The surface this nanobody covers is a patch of helices and adjoining loops, with leucines and phenylalanines flanked by polar and charged residues. It belongs to a bacterial plasmid maintenance system antidote protein of the XRE family.

Target sequence: MTDKLPPIHPGEILREDFMLPLGLSSNALARAIGVTPARINEIVREKRGITAETALRLARFFGTEVDLWRNLQ

Starting nanobody: QVQLVESGGGLVQPGGSLRLSCAASGSLSSKAMVGWYRQAPGEQRESVASMISPSVTNYADSVKGRFTISRDNAKNTVALQMNSLKPEDTAVYYCHALEVIRDVPVQYWGQGTQVTVSS

Predicted starting complex, target first:
Amino acid sequence: MTDKLPPIHPGEILREDFMLPLGLSSNALARAIGVTPARINEIVREKRGITAETALRLARFFGTEVDLWRNLQ
Amino acid sequence: QVQLVESGGGLVQPGGSLRLSCAASGSLSSKAMVGWYRQAPGEQRESVASMISPSVTNYADSVKGRFTISRDNAKNTVALQMNSLKPEDTAVYYCHALEVIRDVPVQYWGQGTQVTVSS
């Protein structure tokens, strides 16, 4: 095997480390950061990555570094 | 209704240490995200440390390895241990909490405590 272990999908981090512990639904998060619930749902189902704009909004909402969301690729 | 009250700020020499404490009054959920922000004069308020859950913490790059956030749910307190302090750490430090009530994120802020790092 020539590669490192696969990187963790940012949707897994958002779902498991942030939303579930806080009891935060996709609808509530979408309203709070100004994106559609569909976008949040696709991210948490690992069907979509996180754009630079969404990463900035998540970082501001949760008080994290933007690179947390962008560098998981 | 939740109120956050910071304590432990003060004047300290470069290289020194301080421990900030935040007491939460009221019924803040044990699942709430808690954290510390700071604001220097003329600057925007910035996140310093946050505890999203007992196992998930985040630090600003400028404080990693020097600051440690911790939480005591039994005492309903949040602490920030600040070591190896530098003049650029001078700011008002604010306690912050976020909880979800009936599917609505609700945020709480303390009034702030001044930290001054100067020789």
């Amino acid at each position: 095997m020539t590669d490192k272990l696969p990187p963790i999908h940012p949707g897994e981090i958002l779902r498991e480390d942030f939303m579930l512990p806080l009891g935060l639904s996709s609808n509530a998060l979408a309203r709070a950061i100004g994106v559609t619930p569909a976008r949040i749902n696709e991210i948490v189902r690992e069907k979509r990555g996180i754009t630079a704009e969404t990463a900035l909004r998540l970082a501001r909402f949760f008080g994290t570094e933007v690179d947390l969301w962008r560098n998981l690729q | 209704q939740v109120q956050l009250v910071e304590s432990g700020g003060g004047l300290v020499q470069p290289g020194g240490s301080l421990r900030l404490s935040c007491a939460a009054s009221g019924s803040l959920s044990s699942k709430a995200m808690v954290g510390w922000y700071r604001q220097a004069p003329g600057e925007q308020r910035e996140s310093v440390a946050s505890m999203i859950s007992p196992s998930v913490t985040n630090y600003a790059d400028s404080v990693k390895g020097r600051f440690t956030i911790s939480r005591d749910n039994a005492k309903n307190t949040v602490a920030l241990q600040m070591n190896s302090l530098k003049p650029e750490d001078t700011a008002v430090y604010y306690c912050h909490a976020l909880e979800v009530i009936r599917d609505v994120p609700v945020q709480y802020w303390g009034q702030g405590t001044q930290v001054t790092v100067s020789s």

Every structure and outcome here reflects a prediction model's view of the interface, not a lab result. Residues are numbered sequentially along each chain, without an antibody numbering scheme, and all mutations are in the binder. The starting nanobody is the first lead.

## Design 1

If Met33 to Phe, Val100 to Gly, Asp103 to Arg and Pro105 to Val are introduced, predicted binding weakens sharply. No reliable pose emerges, so any explanation is an inference. In the current lead, Asp103 forms a salt bridge with target Arg31, which an arginine could repel. Glycine also removes the side chain that rests on target Leu22, Gly23 and Leu24.

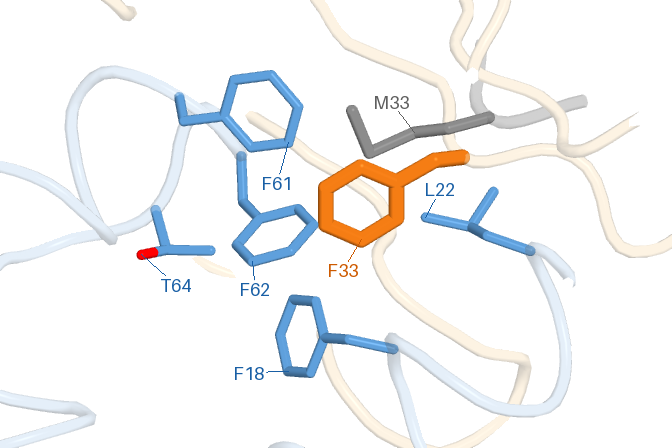
Met33 to Phe, with the old side chain gray, the new one orange, and target residues including Phe18 and Phe62 blue. Dashes in these pictures mark polar contacts in a single prediction; the discussion ignores those that don't recur across predictions.

## Design 2

The predicted change in binding for Ser50 to Leu with Pro105 to Met is a large decrease. Ser50 only grazes target Phe62 and Gly63, while Pro105 lies against target Phe61. The variant cannot be placed with confidence. Leucine may crowd the target backbone, or losing proline may loosen CDR3.

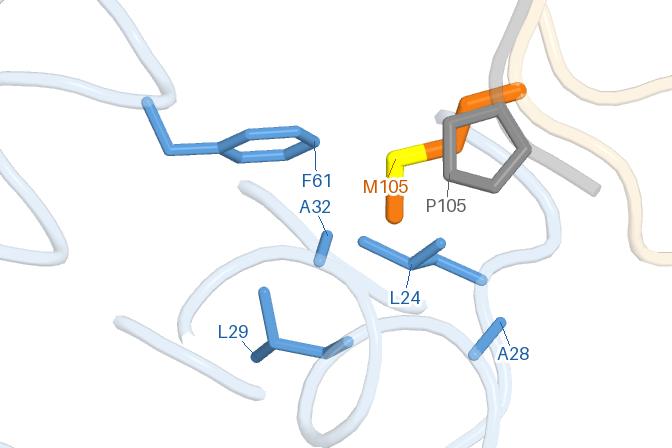
Pro105 to Met beside target Leu24, Ala32 and Phe61.

## Design 3

After Met33 to Leu, the binder shows a predicted gain in affinity and becomes the current lead. Methionine at this CDR1 position touches target Phe62, whereas leucine reaches target Phe18 as well. Binder Ser50 also gains a hydrogen bond to the backbone of target Gly63. Leucine is similarly hydrophobic but less flexible, which may suit this aromatic patch.

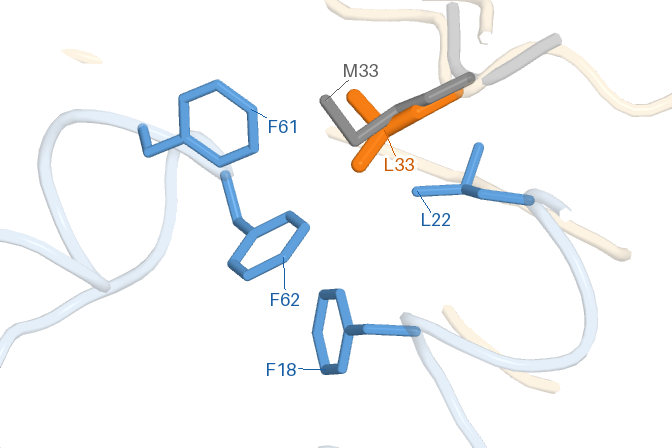
Met33 to Leu among target Phe18, Leu22, Phe61 and Phe62.

## Design 4

For Leu33 to Arg, Ser50 to Asn, Tyr59 to Arg and Leu98 to Pro, the computed result is a large loss of binding relative to the current lead. There, Leu33 covers target Phe18 and Phe62, and Leu98 covers target Leu22 and Phe61. The variant has no dependable pose, but burying a charge and distorting the base of CDR3 are both plausible costs.

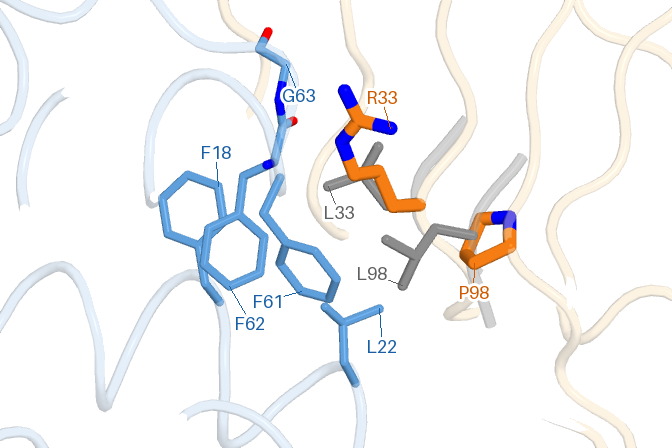
Leu33 to Arg and Leu98 to Pro, overlaid on the earlier pose near target Phe18, Phe61 and Phe62.

## Design 5

If the binder takes Ile52 to Pro, Val100 to Ile, Asp103 to Leu and Pro105 to Arg, binding is expected to fall steeply. The pose becomes uncertain. In the current lead, Ile52 meets target Phe18, Pro21 and Leu22, and Pro105 meets target Leu24 and Phe61, an unlikely home for arginine. Leucine also lacks the side-chain oxygens that Asp103 offers target Ser25.

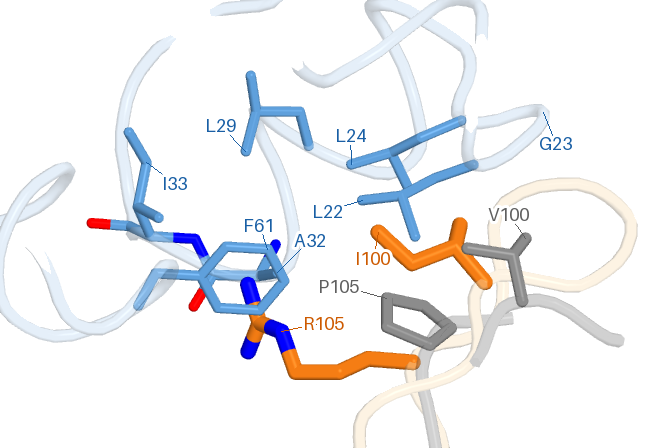
Pro105 to Arg and Val100 to Ile, overlaid on the earlier pose near target Leu22, Leu24 and Phe61.

## Design 6

The modelled effect of Leu33 to Thr with Asn58 to Ser is a large decrease in binding. Where leucine sits against target Phe18 and Phe62, threonine only brushes target Leu22 and Phe62. Ser58 keeps the contact with target Thr64, which binder Ile52 now also touches, while binder Val100 loses target Gly23. Poorer hydrophobic cover is a likely contributor, though neither mutation is isolated.

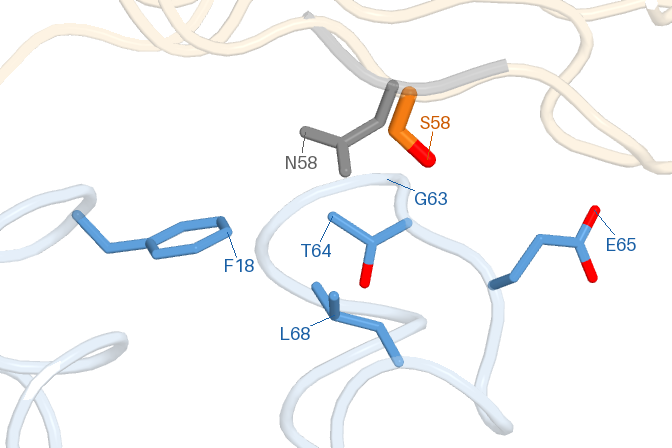
Asn58 to Ser near target Gly63, Thr64 and Glu65.

## Design 7

After Asn58 to Phe and Val100 to Tyr, predicted affinity drops far below that of the current lead. Asn58 normally rests on target Thr64, and Val100 on target Leu22 through Leu24. Aromatic rings may be too bulky at one or both sites, although there is no trustworthy pose to confirm it.

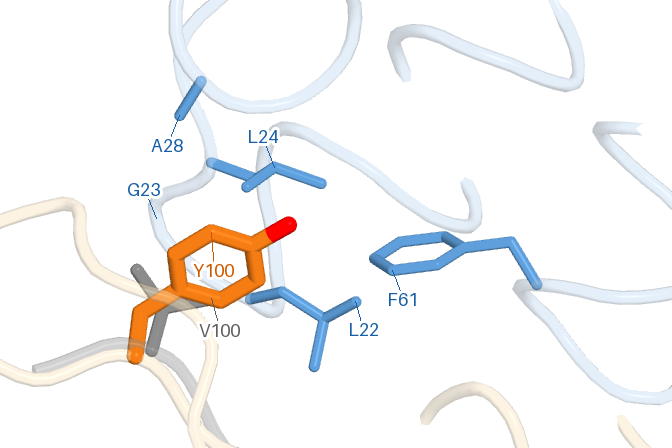
Val100 to Tyr, overlaid on the earlier pose near target Leu22, Gly23 and Leu24.

## Design 8

For Asn58 to Ser with Pro105 to Gln, the result is a large predicted loss of binding. Ser58 still meets target Thr64, and Gln105 keeps target Phe61 but loses Leu24. So small a contact change hardly explains the outcome. Proline's rigidity may matter, but the serine, shared with design 6, could also carry a cost.

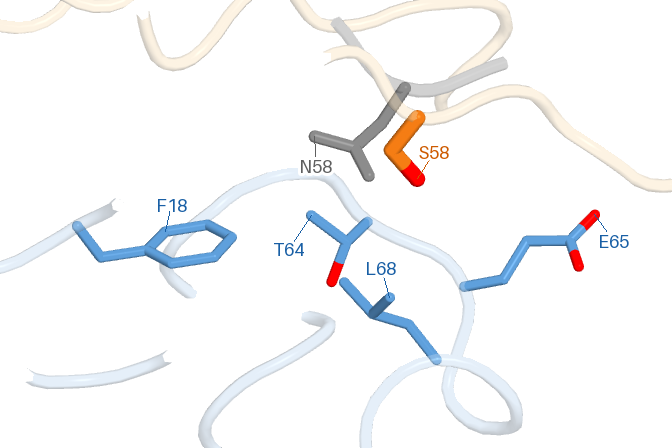
Asn58 to Ser with target Phe18, Thr64, Glu65 and Leu68.

## Design 9

If Ser50 to Asn and Arg102 to Asp are introduced, predicted binding improves, and both pass into the current lead. In CDR2, Asn50 hydrogen-bonds to the backbone of target Phe62 and Gly63, where serine reaches only Gly63. Position 102 has no persistent contact before or after.

Elsewhere, binder Leu33 trades target Phe62 for Leu22, binder Asp61 settles against target Glu65, and the backbone of binder Asp103 bonds to target Arg31. The longer reach of the amide is an attractive explanation, but the charge reversal at 102 may also contribute.

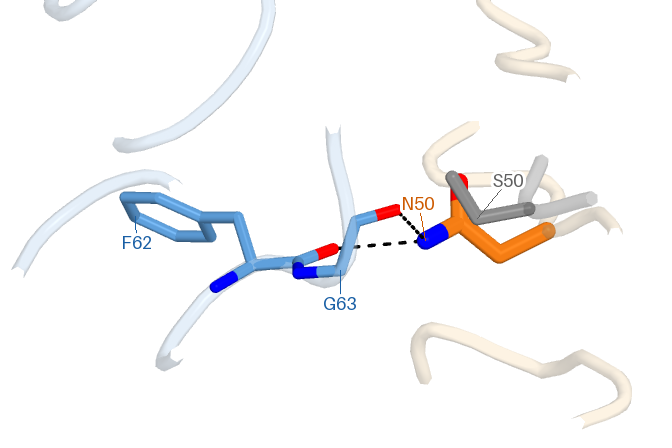
Ser50 to Asn beside target Phe62 and Gly63.

## Design 10

The computed change for Leu33 to Val, Ile52 to Ala, Asn58 to Ser and Asp103 to Asn is a steep decrease in binding. Asn103 still bonds to target Ser25 but loses the salt bridge and backbone hydrogen bond to target Arg31. Ala52 gives up target Leu22, and binder Asp61 loses its hold on target Glu65. New contacts, including Val33 with target Phe18 and Ser58 with the target Glu65 backbone, apparently do not compensate.

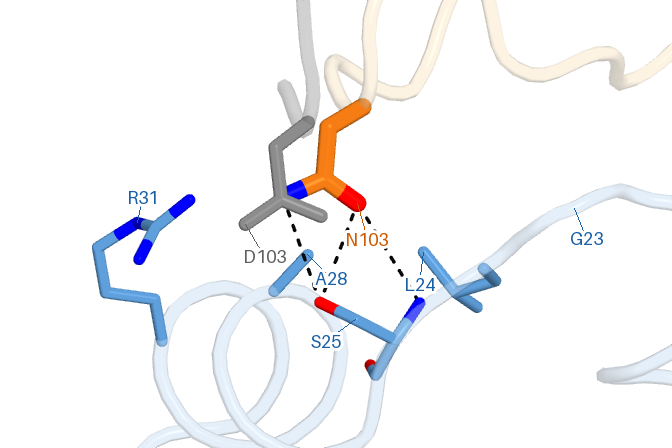
Asp103 to Asn near target Ser25, Ala28 and Arg31.

## Design 11

After Lys31 to Phe, Val104 to Ile, Val106 to Ile and Gln107 to Glu, the binder gains predicted affinity, and all four join the current lead. Phe31, like the lysine, only skims target Pro21 and Leu22, and the three CDR3 positions make no lasting contact in either form. Binder Leu33 shifts from target Leu22 back to Phe62, and binder Asp103 adds a bond to the target Ser25 backbone. The mutated residues' own contacts do not explain the gain, which may be indirect.

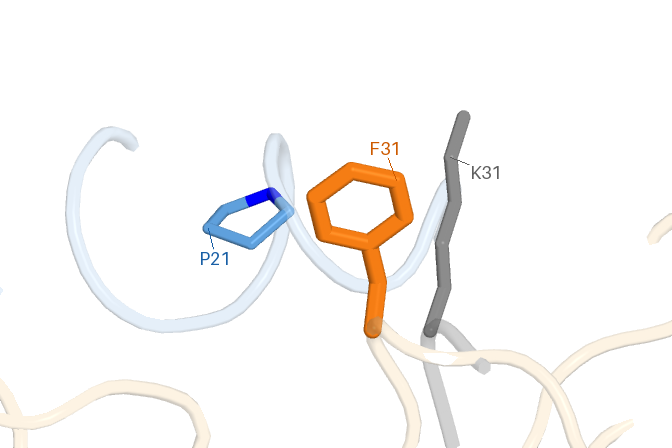
Lys31 to Phe beside target Pro21.

## Design 12

For Tyr59 to Ile, Leu98 to Phe, Asp103 to His and Pro105 to Thr, modelled binding comes out far weaker than in the current lead. No convincing pose is found. Leu98 and Pro105 both lean on target Phe61, and Asp103 bonds to target Ser25 and Arg31, so CDR3 may lose its hydrophobic and polar holds together.

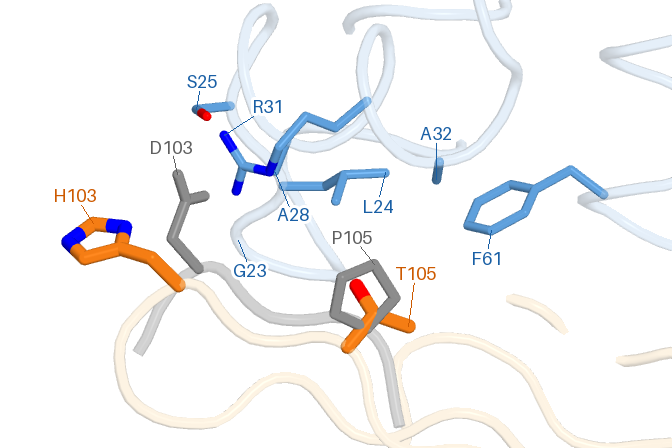
Asp103 to His and Pro105 to Thr, overlaid on the earlier pose near target Ser25, Arg31 and Phe61.

## Design 13

If Asp103 to Thr is introduced alone, predicted binding weakens greatly. Aspartate bonds to the side chain and backbone of target Ser25, and through its own backbone to target Arg31. Threonine leaves no reliable pose, which suggests that a neutral, branched side chain cannot stand in for the carboxylate, even with a hydroxyl.

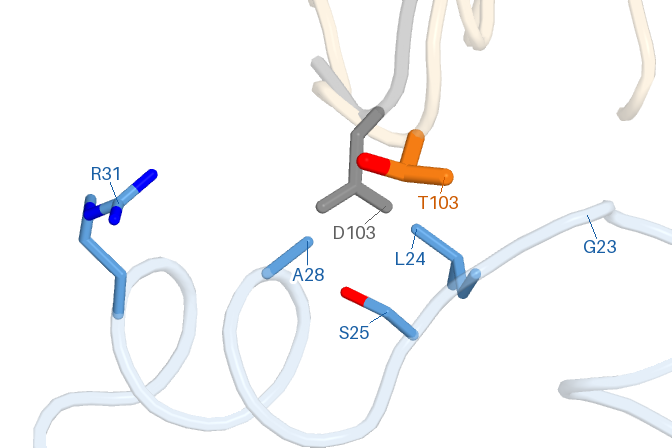
Asp103 to Thr near target Ser25 and Arg31.

## Design 14

The expected change for Asp103 to Met is a large decrease in binding. The complex cannot be modelled confidently. Methionine is long, uncharged and a poor hydrogen-bond acceptor, so it probably cannot reproduce aspartate's fit between target Ser25 and Arg31.

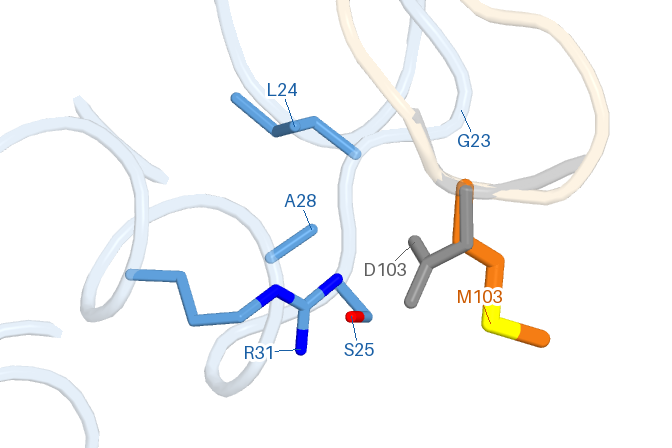
Asp103 to Met, overlaid on the earlier pose near target Ser25 and Arg31.

## Design 15

After Leu33 to Ile and Asp103 to Gln, the binder shows a large loss in predicted affinity. Gln103 bonds to target Gly23 and Ser25 and touches Ala28, but the bond to target Arg31 is gone. Ile33 keeps target Phe62 and adds Leu22, which binder Ile52 loses. The added contacts may be worth less than aspartate's charge and geometry, though isoleucine could share the blame.

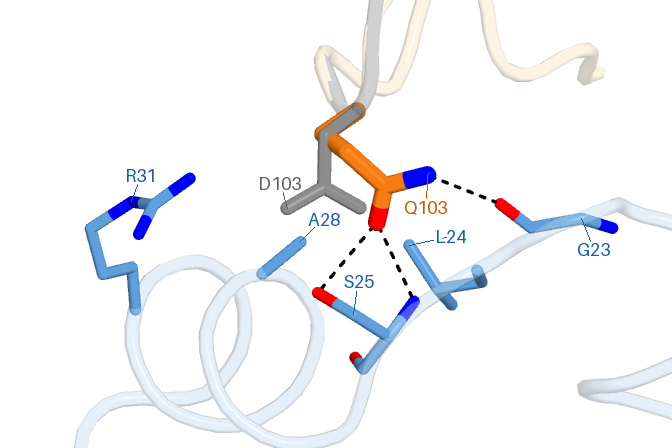
Asp103 to Gln among target Gly23, Ser25, Ala28 and Arg31.

## Design 16

For Val56 to Tyr with Asp103 to Ser, the result is a predicted loss of binding, though milder than the earlier losses. Tyr56 keeps valine's contact with target Asp17 and adds Phe18. Ser103 loses aspartate's hydrogen bonds and scarcely reaches target Ala28 and Arg31. Tyrosine may offset some of that loss, but it is not tested alone.

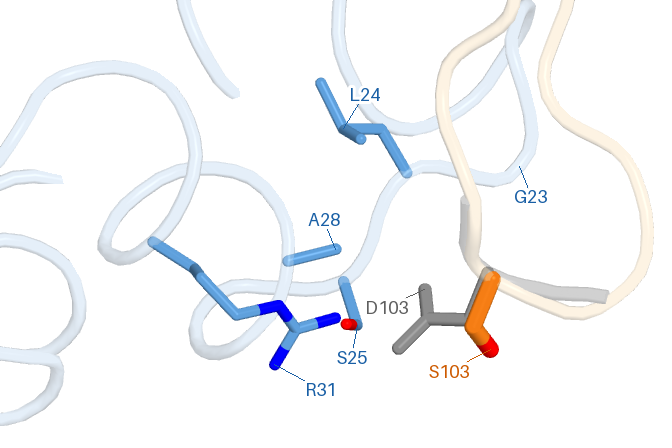
Asp103 to Ser near target Ser25, Ala28 and Arg31.

## What the predictions favor

The best binder overall is design 11, which also carries the mutations of designs 3 and 9. It has a confidently modelled interface and is predicted to bind far better than the start.

Final sequence: QVQLVESGGGLVQPGGSLRLSCAASGSLSSFALVGWYRQAPGEQRESVANMISPSVTNYADSVKGRFTISRDNAKNTVALQMNSLKPEDTAVYYCHALEVIDDIPIEYWGQGTQVTVSS

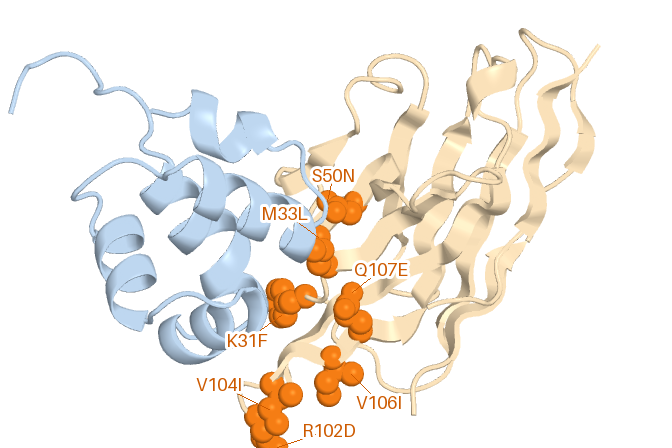
The final complex, with the target pale blue, the binder pale orange and side chains that differ from the start as orange spheres.

The predictions favor medium-sized aliphatic side chains over the target's hydrophobic patch. Binder Leu33 covers target Phe62 and is the only improvement isolated by a single mutation. Binder Ile52 covers target Phe18 and Leu22, binder Val100 follows target Leu22 through Leu24, and binder Leu98 and Pro105 share target Phe61. These four positions change only in combinations, so their individual importance is less certain.

At the polar edges, the clearest preference is for binder Asp103 beside target Ser25 and Arg31. Every design that replaces it fares worse, including two single mutants. Small hydrogen-bonding side chains appear to suit the target backbone at Phe62 and Gly63, where binder Asn50 reaches both and framework Ser47 reaches Gly63. Binder Asn58 is worth keeping against target Thr64, although it too is never varied alone.

The predictions argue against replacing binder Asp103 and, more tentatively, against polar or charged residues at binder positions 33 and 105, proline at 52 or 98, and aromatic bulk at 58, 98 or 100.